# Changing a nanobody against NADH-quinone oxidoreductase subunit C

Target, bacterial NADH-quinone oxidoreductase subunit C: MSLELNDTLQTLVDGLTENFSDKLIEVYQSSGDTFVRVEADSILEISKYLKKKQHFVFLCDVFGNDRYTSDERFEVVYNLMNLRTQTRVFIKVRVEEENPTLESVSSVWKAAGWNEREVYDMFGVRFENHPDLRRIFMPEDFEYFPMRKEFPLLGIPGSIELPNTTPDTE

Starting nanobody, numbered sequentially like the target: EVQLVESGGGLVQAGGSLRLSCVASGINYLLLYMAWYRQPPGNERDWVATIRVKSPEYADSVKGRFTVSRDNAKNTLYLQMNSLEPEDTATYYCWDYGKDIWGQGTLVTVSS

Structure prediction before any mutation:
Amino acid sequence: MSLELNDTLQTLVDGLTENFSDKLIEVYQSSGDTFVRVEADSILEISKYLKKKQHFVFLCDVFGNDRYTSDERFEVVYNLMNLRTQTRVFIKVRVEEENPTLESVSSVWKAAGWNEREVYDMFGVRFENHPDLRRIFMPEDFEYFPMRKEFPLLGIPGSIELPNTTPDTE
Amino acid sequence: EVQLVESGGGLVQAGGSLRLSCVASGINYLLLYMAWYRQPPGNERDWVATIRVKSPEYADSVKGRFTVSRDNAKNTLYLQMNSLEPEDTATYYCWDYGKDIWGQGTLVTVSS
Repeated sequence: MSLELNDTLQTLVDGLTENFSDKLIEVYQSSGDTFVRVEADSILEISKYLKKKQHFVFLCDVFGNDRYTSDERFEVVYNLMNLRTQTRVFIKVRVEEENPTLESVSSVWKAAGWNEREVYDMFGVRFENHPDLRRIFMPEDFEYFPMRKEFPLLGIPGSIELPNTTPDTE
Repeated sequence: EVQLVESGGGLVQAGGSLRLSCVASGINYLLLYMAWYRQPPGNERDWVATIRVKSPEYADSVKGRFTVSRDNAKNTLYLQMNSLEPEDTATYYCWDYGKDIWGQGTLVTVSS
């Protein structure tokens, strides 16, 4: 194995390869963090497994990423922790722009309810079976999703402008 | 950066065997969802075999003759090719689905 996995992460990867081999897409490490990408249609099933069998009981965050690609444009990332071993893993899924839909994991971690609404509000990813999927920051009738890459270019009056980063002179 | 490098190609007589290797350069990932494709001279790339974690699948034309496997300790994907036929002559490529990257290919020539 070229990965540097502690016992918790090794047990997790072994369990995923044993029980979800047809859903597992990639496992890698970057900057000390471990990432697991799975098929989008498996996120609820794998979330139940992670909490129930692997003891990742703490959902730290759910966030979106606009890859701005023609295929699998949006990525949703679940930051999970096994509190017993203080071990973190990031679970990733990708969805298409045309129908950006995932099963909600709010039935597994209650904290996901709010985080999924954030992703919906900012990116337009819908979470099926979410108990109350509605916008948080933008008005409910707002027709746009501010964290999509094209949003600043639409010229909408009062739109939220992304930070314009000048070269760092430090 | 991640690169895939195929090797093990060459000239072999019909009925013979070759083992191709695809070595992944780069850091800290597993070879989970990998495939072999081949491009016969003057033709398009054709799917040969896929391995997803532990589950191989094969094109009908190679089933029973070819075996795909991987060794994650060596970051290497293998294609064992037995009972080779002249129709197996092609440049063979490995592909990593998760990273969406291709190797440069290795030429296999099967003579009568």

All structures and binding effects here are computed rather than measured, so read each as a prediction.

## Mutant 1

Q: The binder's Leu32 rests against target Leu24, Glu26 and Val27, while its Ser55 has no steady partner. Is predicted binding gained or reduced with Leu32→Lys and Ser55→Trp?

A: Greatly reduced. No reliable pose emerges. Lysine may be costly to bury in this largely nonpolar patch, though the bulky tryptophan could also contribute.

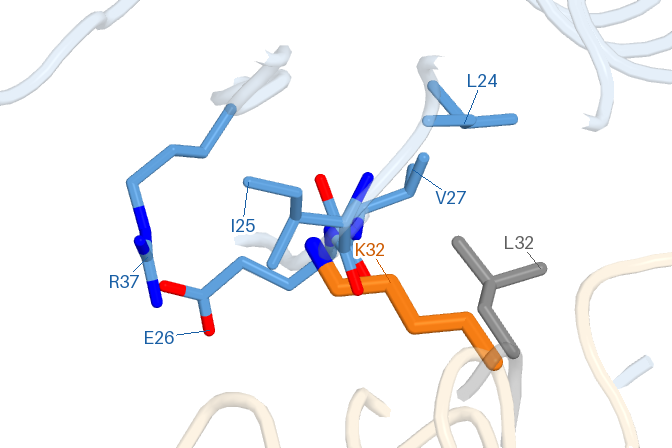
Leu32→Lys laid onto the earlier pose, with the old side chain gray, the new one orange, and target residues including Leu24, Glu26 and Val27 blue. Only one of the repeated predictions is pictured each time, with dashes for its possible hydrogen bonds; the text follows the consensus of the predictions, so the two can differ.

## Mutant 2

Q: In CDR1, Asn28 and Leu30 form backbone hydrogen bonds with target Gln29 and Val27 respectively, and the leucine nestles among target Met1, Leu3 and Val27. Would the binder be expected to bind better or worse after Asn28→Asp and Leu30→Tyr?

A: Worse, apparently. The new contacts are uncertain, but the added charge or the larger, more polar ring might disturb the backbone pairing.

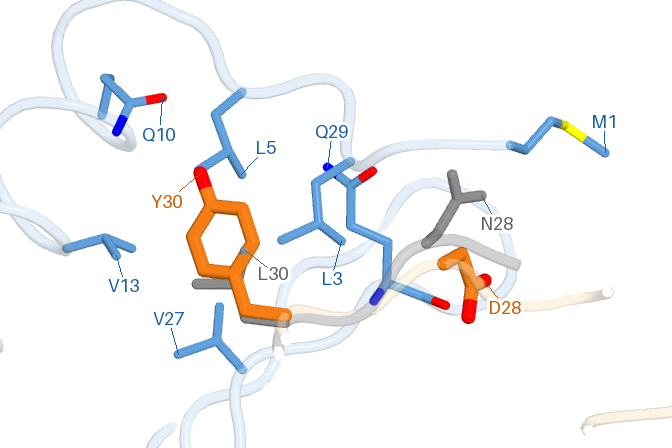
Asn28→Asp and Leu30→Tyr, with target Leu3, Val27 and Gln29.

## Mutant 3

Q: Besides those backbone bonds from Asn28 and Leu30, the binder has a salt bridge from Lys99 to target Glu26. After Asn28→Ile, Leu30→Ile and Lys99→Leu, how well is it predicted to bind?

A: Probably far less well than before. The complex cannot be modelled with confidence. Leucine cannot form the salt bridge, and the branched isoleucines may also fit poorly.

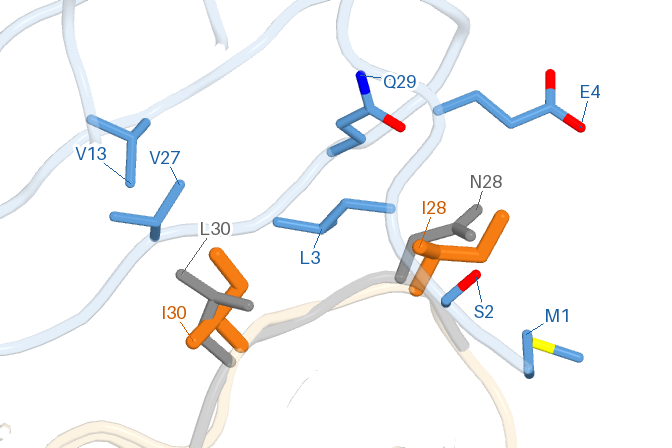
Asn28→Ile and Leu30→Ile, with target Leu3, Val27 and Gln29.

## Mutant 4

Q: The binder's Arg52 pairs with target Glu39 and hydrogen-bonds to the target backbone at Asp22 and Leu24. Its Val53 touches target Thr17, Ser21 and Leu24, and its Gly98 backbone bonds to target Arg37. Could you say whether Arg52→His, Val53→Leu and Gly98→Met together favor binding?

A: No, they are predicted to be very unfavorable. There is no dependable pose to inspect. Histidine probably cannot span arginine's partners, and the other changes add bulk that may not fit.

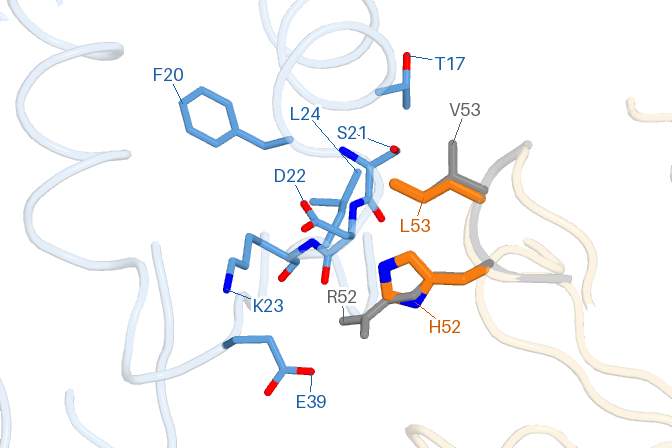
Arg52→His and Val53→Leu laid onto the earlier pose, with target Thr17, Asp22, Leu24 and Glu39.

## Mutant 5

Q: Consider Asn28→Tyr, Arg52→Val and Gly98→Tyr, at positions whose partners include target Gln29, Glu39 and Arg37 respectively. Do they raise, lower or preserve predicted binding?

A: They lower it sharply. The binder's placement is unresolved. Valine offers neither arginine's charge nor its side-chain hydrogen bonds, a plausible cost that cannot be separated from the effect of the tyrosines.

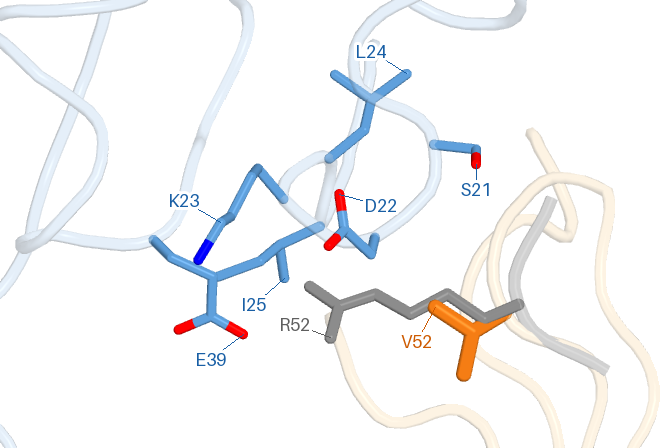
Arg52→Val laid onto the earlier pose, with target Asp22, Leu24 and Glu39.

## Mutant 6

Q: The binder's Tyr29 lies against target Tyr28 and makes a backbone hydrogen bond to target Ser2, while its Leu30 meets target Met1, Leu3 and Val27. How would you characterize the effect of Tyr29→Gly and Leu30→Phe?

A: Unfavorable: modelled binding suffers. Gly29 only grazes the target. Phe30 keeps the backbone bond and touches target Leu3, Val13 and Val27. Lost packing and a floppier loop may outweigh new contacts from binder Asn28 and Lys54.

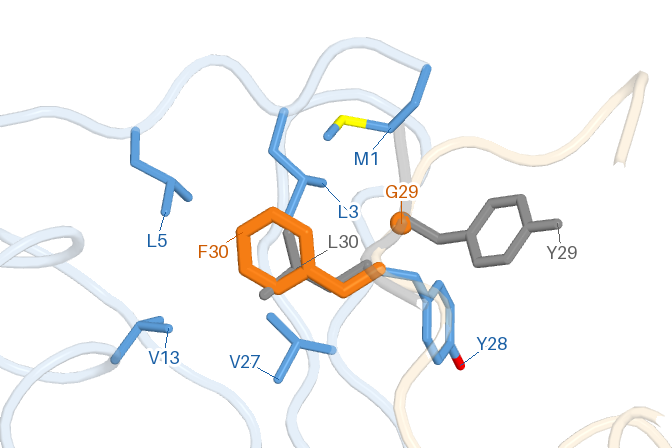
Tyr29→Gly and Leu30→Phe, with target Leu3, Val13, Val27 and Tyr28.

## Mutant 7

Q: The binder's Asn28, Leu30 and Lys99 hold target Gln29, Val27 and Glu26 respectively. Is predicted binding gained or reduced with Asn28→Asp, Leu30→Tyr and Lys99→Arg?

A: Greatly reduced, with no trustworthy pose. Mutant 2 differs only in keeping Lys99 and loses less, which suggests that positive charge alone does not satisfy this position.

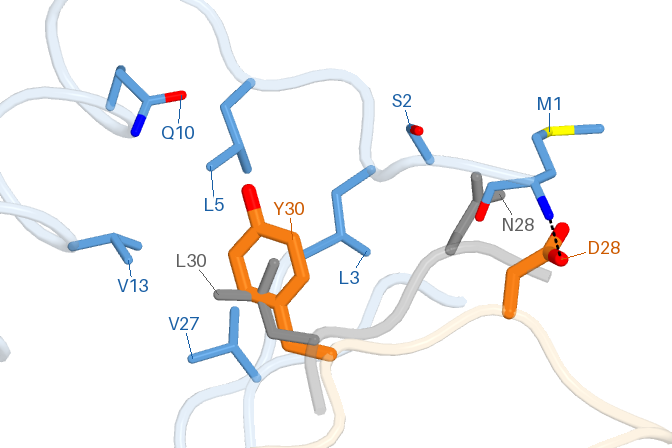
Asn28→Asp and Leu30→Tyr, with target Met1, Leu3 and Val27.

## Mutant 8

Q: The binder's Pro56 has no lasting target contact, whereas its Lys99 pairs with target Glu26. Would it bind better or worse after Pro56→Ile and Lys99→Arg?

A: Much worse, by prediction. No clear geometry explains why. As in mutant 7, arginine's broad tip may fit poorly, although replacing proline could also alter CDR2.

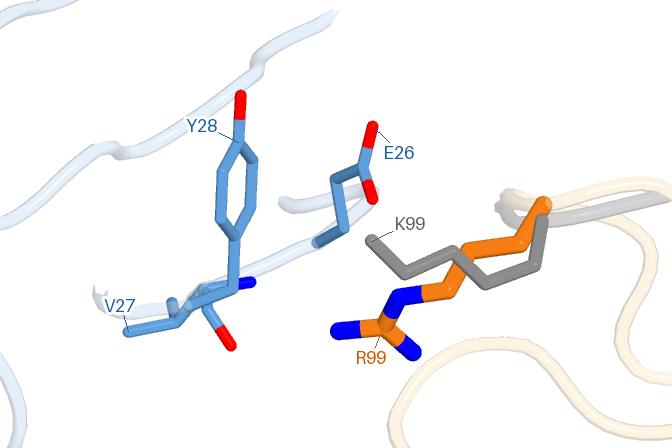
Lys99→Arg laid onto the earlier pose, with target Glu26, Val27 and Tyr28.

## Mutant 9

Q: The binder's Arg52 and Lys99 form salt bridges with target Glu39 and Glu26. After Arg52→Lys and Lys99→Glu, how well is it expected to bind?

A: Probably far less well. The pose is uncertain, but Glu99 would presumably face a like charge, and Lys52 may not reproduce arginine's spread of hydrogen bonds.

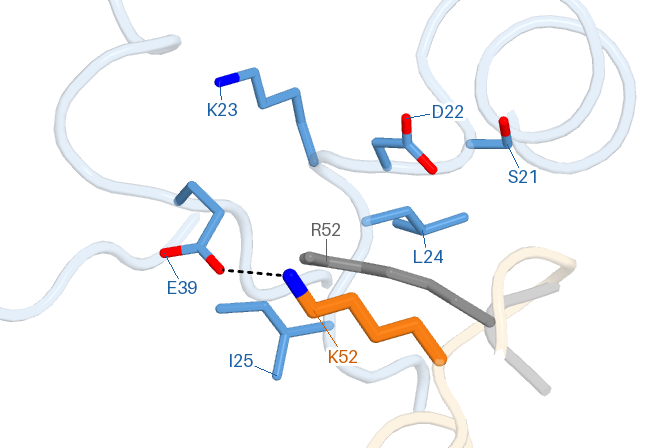
Arg52→Lys, with target Asp22, Leu24 and Glu39.

## Mutant 10

Q: The binder's Arg52 engages target Asp22, Lys23, Leu24 and Glu39, and its Tyr97 leans on target Ile25. Could you say whether Arg52→His with Tyr97→Leu is favorable?

A: No, it is computed to be strongly unfavorable, and no convincing complex results. Every mutant replacing Arg52 has fared badly, which points to its importance, though it is never changed alone.

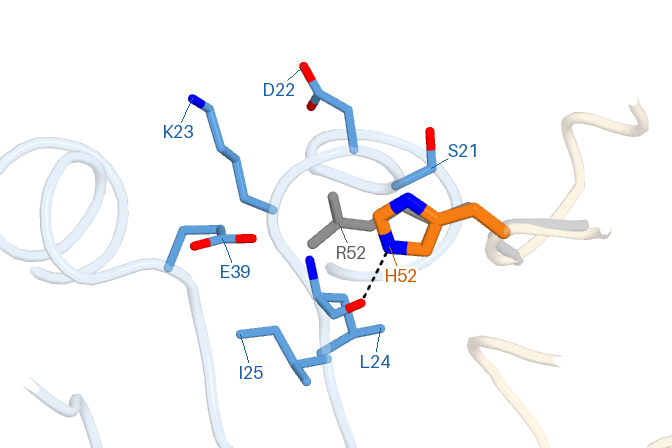
Arg52→His, with target Asp22, Lys23, Leu24 and Glu39.

## Mutant 11

Q: Consider Ser55→His and Asp100→Glu, where neither old residue touches the target consistently. Do they raise, lower or preserve predicted binding?

A: They raise it, and this mutant replaces the start as the running best. Glu100 forms a salt bridge with target Arg67, while His55 finds no steady partner. Glutamate's extra reach is the likeliest explanation, despite the like charge of nearby target Glu72 and looser contact between binder Tyr97 and target Ile25.

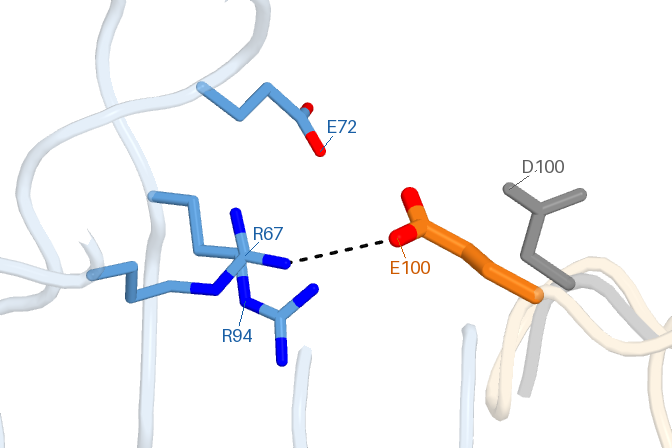
Asp100→Glu, with target Arg67, Glu72 and Arg94.

## Mutant 12

Q: In the running best, Ile27 shares a backbone hydrogen bond with target Leu3, Tyr29 lies against target Tyr28, and Tyr97 just brushes target Ile25 and Arg37. How would you characterize Ile27→Phe, Tyr29→Ser and Tyr97→Lys?

A: Favorable: predicted binding improves, and all three changes carry forward. Lys97 forms a salt bridge with target Glu72 and a backbone hydrogen bond to target Arg37. Ser29 still meets target Tyr28, and Phe27 skims target Met1. Lysine may ease the repulsion between binder Glu100 and target Glu72, but its share of the gain is not isolated.

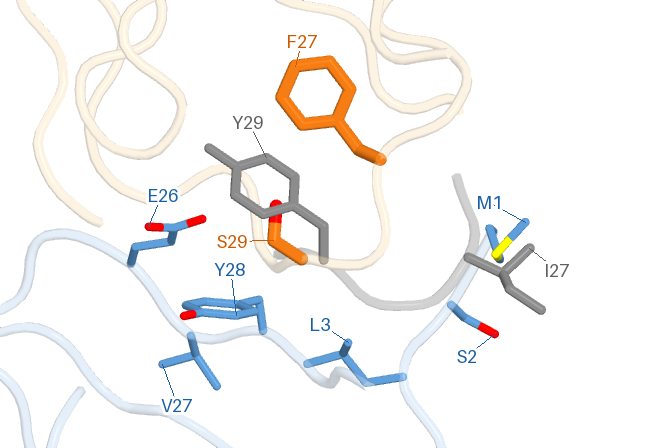
Ile27→Phe and Tyr29→Ser, with target Met1, Leu3 and Tyr28.

## Mutant 13

Q: The binder's Phe27 now skims target Met1, its Leu30 sits against target Leu3 and Val27, and its Lys97 holds target Arg37 and Glu72. Is predicted binding gained or reduced with Phe27→Ile, Leu30→Arg and Lys97→Tyr?

A: Reduced, so mutant 12 remains the running best. Tyr97 loses both the salt bridge and the hydrogen bond. Arg30 keeps its backbone bond to target Val27 but no longer packs against it. Losses at either position could explain the decline.

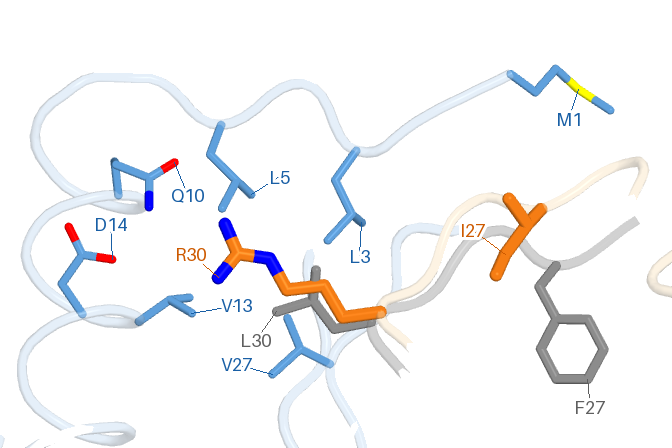
Phe27→Ile and Leu30→Arg, with target Met1, Leu3 and Val27.

## Mutant 14

Q: Neither His55 nor Pro56 of the binder has a steady target partner. Would it be expected to bind better or worse after His55→Ser and Pro56→Thr?

A: Better, and this becomes the running best. Ser55 hydrogen-bonds to target Asp22, as do the backbones of binder Val53 and Lys54, although Val53 leaves target Thr17. Thr56 makes no stable contact. Serine lacked these bonds in the starting design, so removing the neighboring proline may let the loop settle around the aspartate.

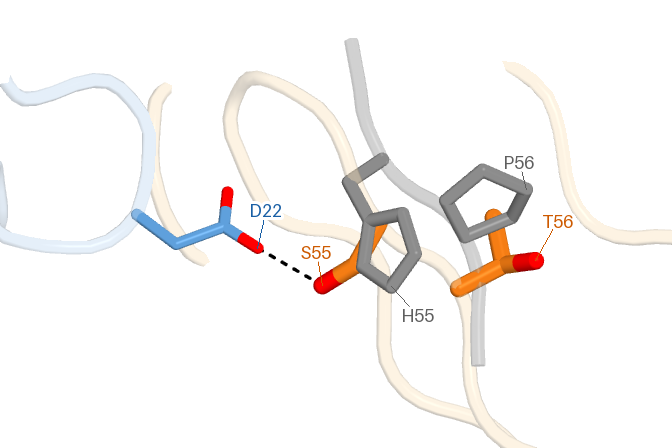
His55→Ser and Pro56→Thr, with target Asp22.

## Mutant 15

Q: The binder's Val53 touches target Ser21 and, like its Ser55, bonds to target Asp22. After Val53→Leu and Ser55→Leu, how well is it predicted to bind?

A: Probably far less well, so neither change is kept. Leu53 contacts target Thr17, Ser21 and Leu24, and Leu55 rests on target Asp22, but binder positions 53 to 55 lose their hydrogen bonds to that aspartate. Nonpolar packing seems a poor substitute for donors around a carboxylate.

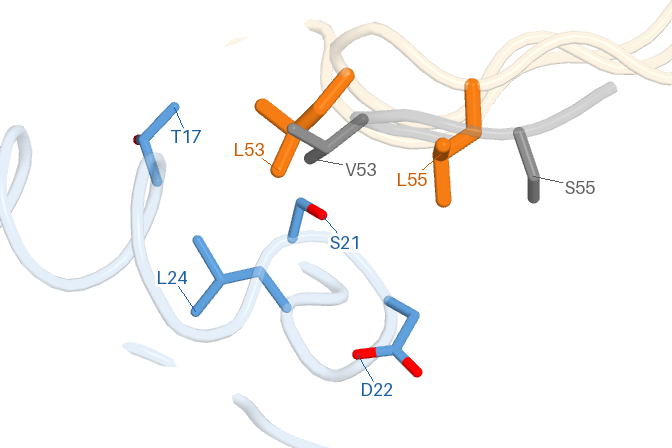
Val53→Leu and Ser55→Leu, with target Thr17, Ser21, Asp22 and Leu24.

## What the target wants

The best design overall is mutant 14: EVQLVESGGGLVQAGGSLRLSCVASGFNSLLLYMAWYRQPPGNERDWVATIRVKSTEYADSVKGRFTVSRDNAKNTLYLQMNSLEPEDTATYYCWDKGKEIWGQGTLVTVSS

It carries Ile27→Phe, Tyr29→Ser, Pro56→Thr, Tyr97→Lys and Asp100→Glu. Its interface is modelled confidently, and it is predicted to bind far better than the start.

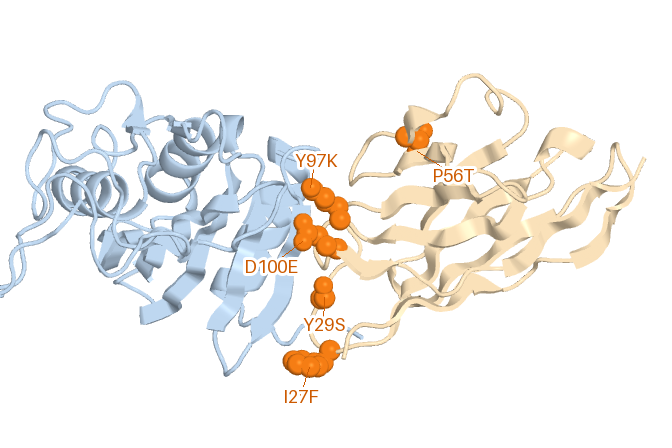
The final complex, with the target pale blue, the binder pale orange and the side chains that differ from the start as orange spheres.

Because the changes come in groups, preferences at single positions are inferences. In CDR1, the predictions favor Asn28 and Leu30 pairing with the target backbone at Gln29 and Val27. Leucines at binder positions 30 and 32 cover the nonpolar surface of target Leu3, Leu24, Ile25 and Val27, while serine is enough at position 29.

In CDR2, they favor Arg52, which reaches both target Glu39 and the target backbone. They also favor a small, polar Ser55 followed by threonine, in a loop that offers hydrogen bonds to target Asp22.

In CDR3, they favor matched charges: Lys97 for target Glu72, Lys99 for target Glu26, and Glu100 for target Arg67 and Arg94, with the Gly98 backbone bonded to target Arg37.

The predictions argue against charge at binder positions 30 and 32, aromatic rings at 30, glycine at 29, leucine at 55 and bulk at 53 or 98. They also discourage replacing Arg52 or Lys99, even with a residue of the same charge.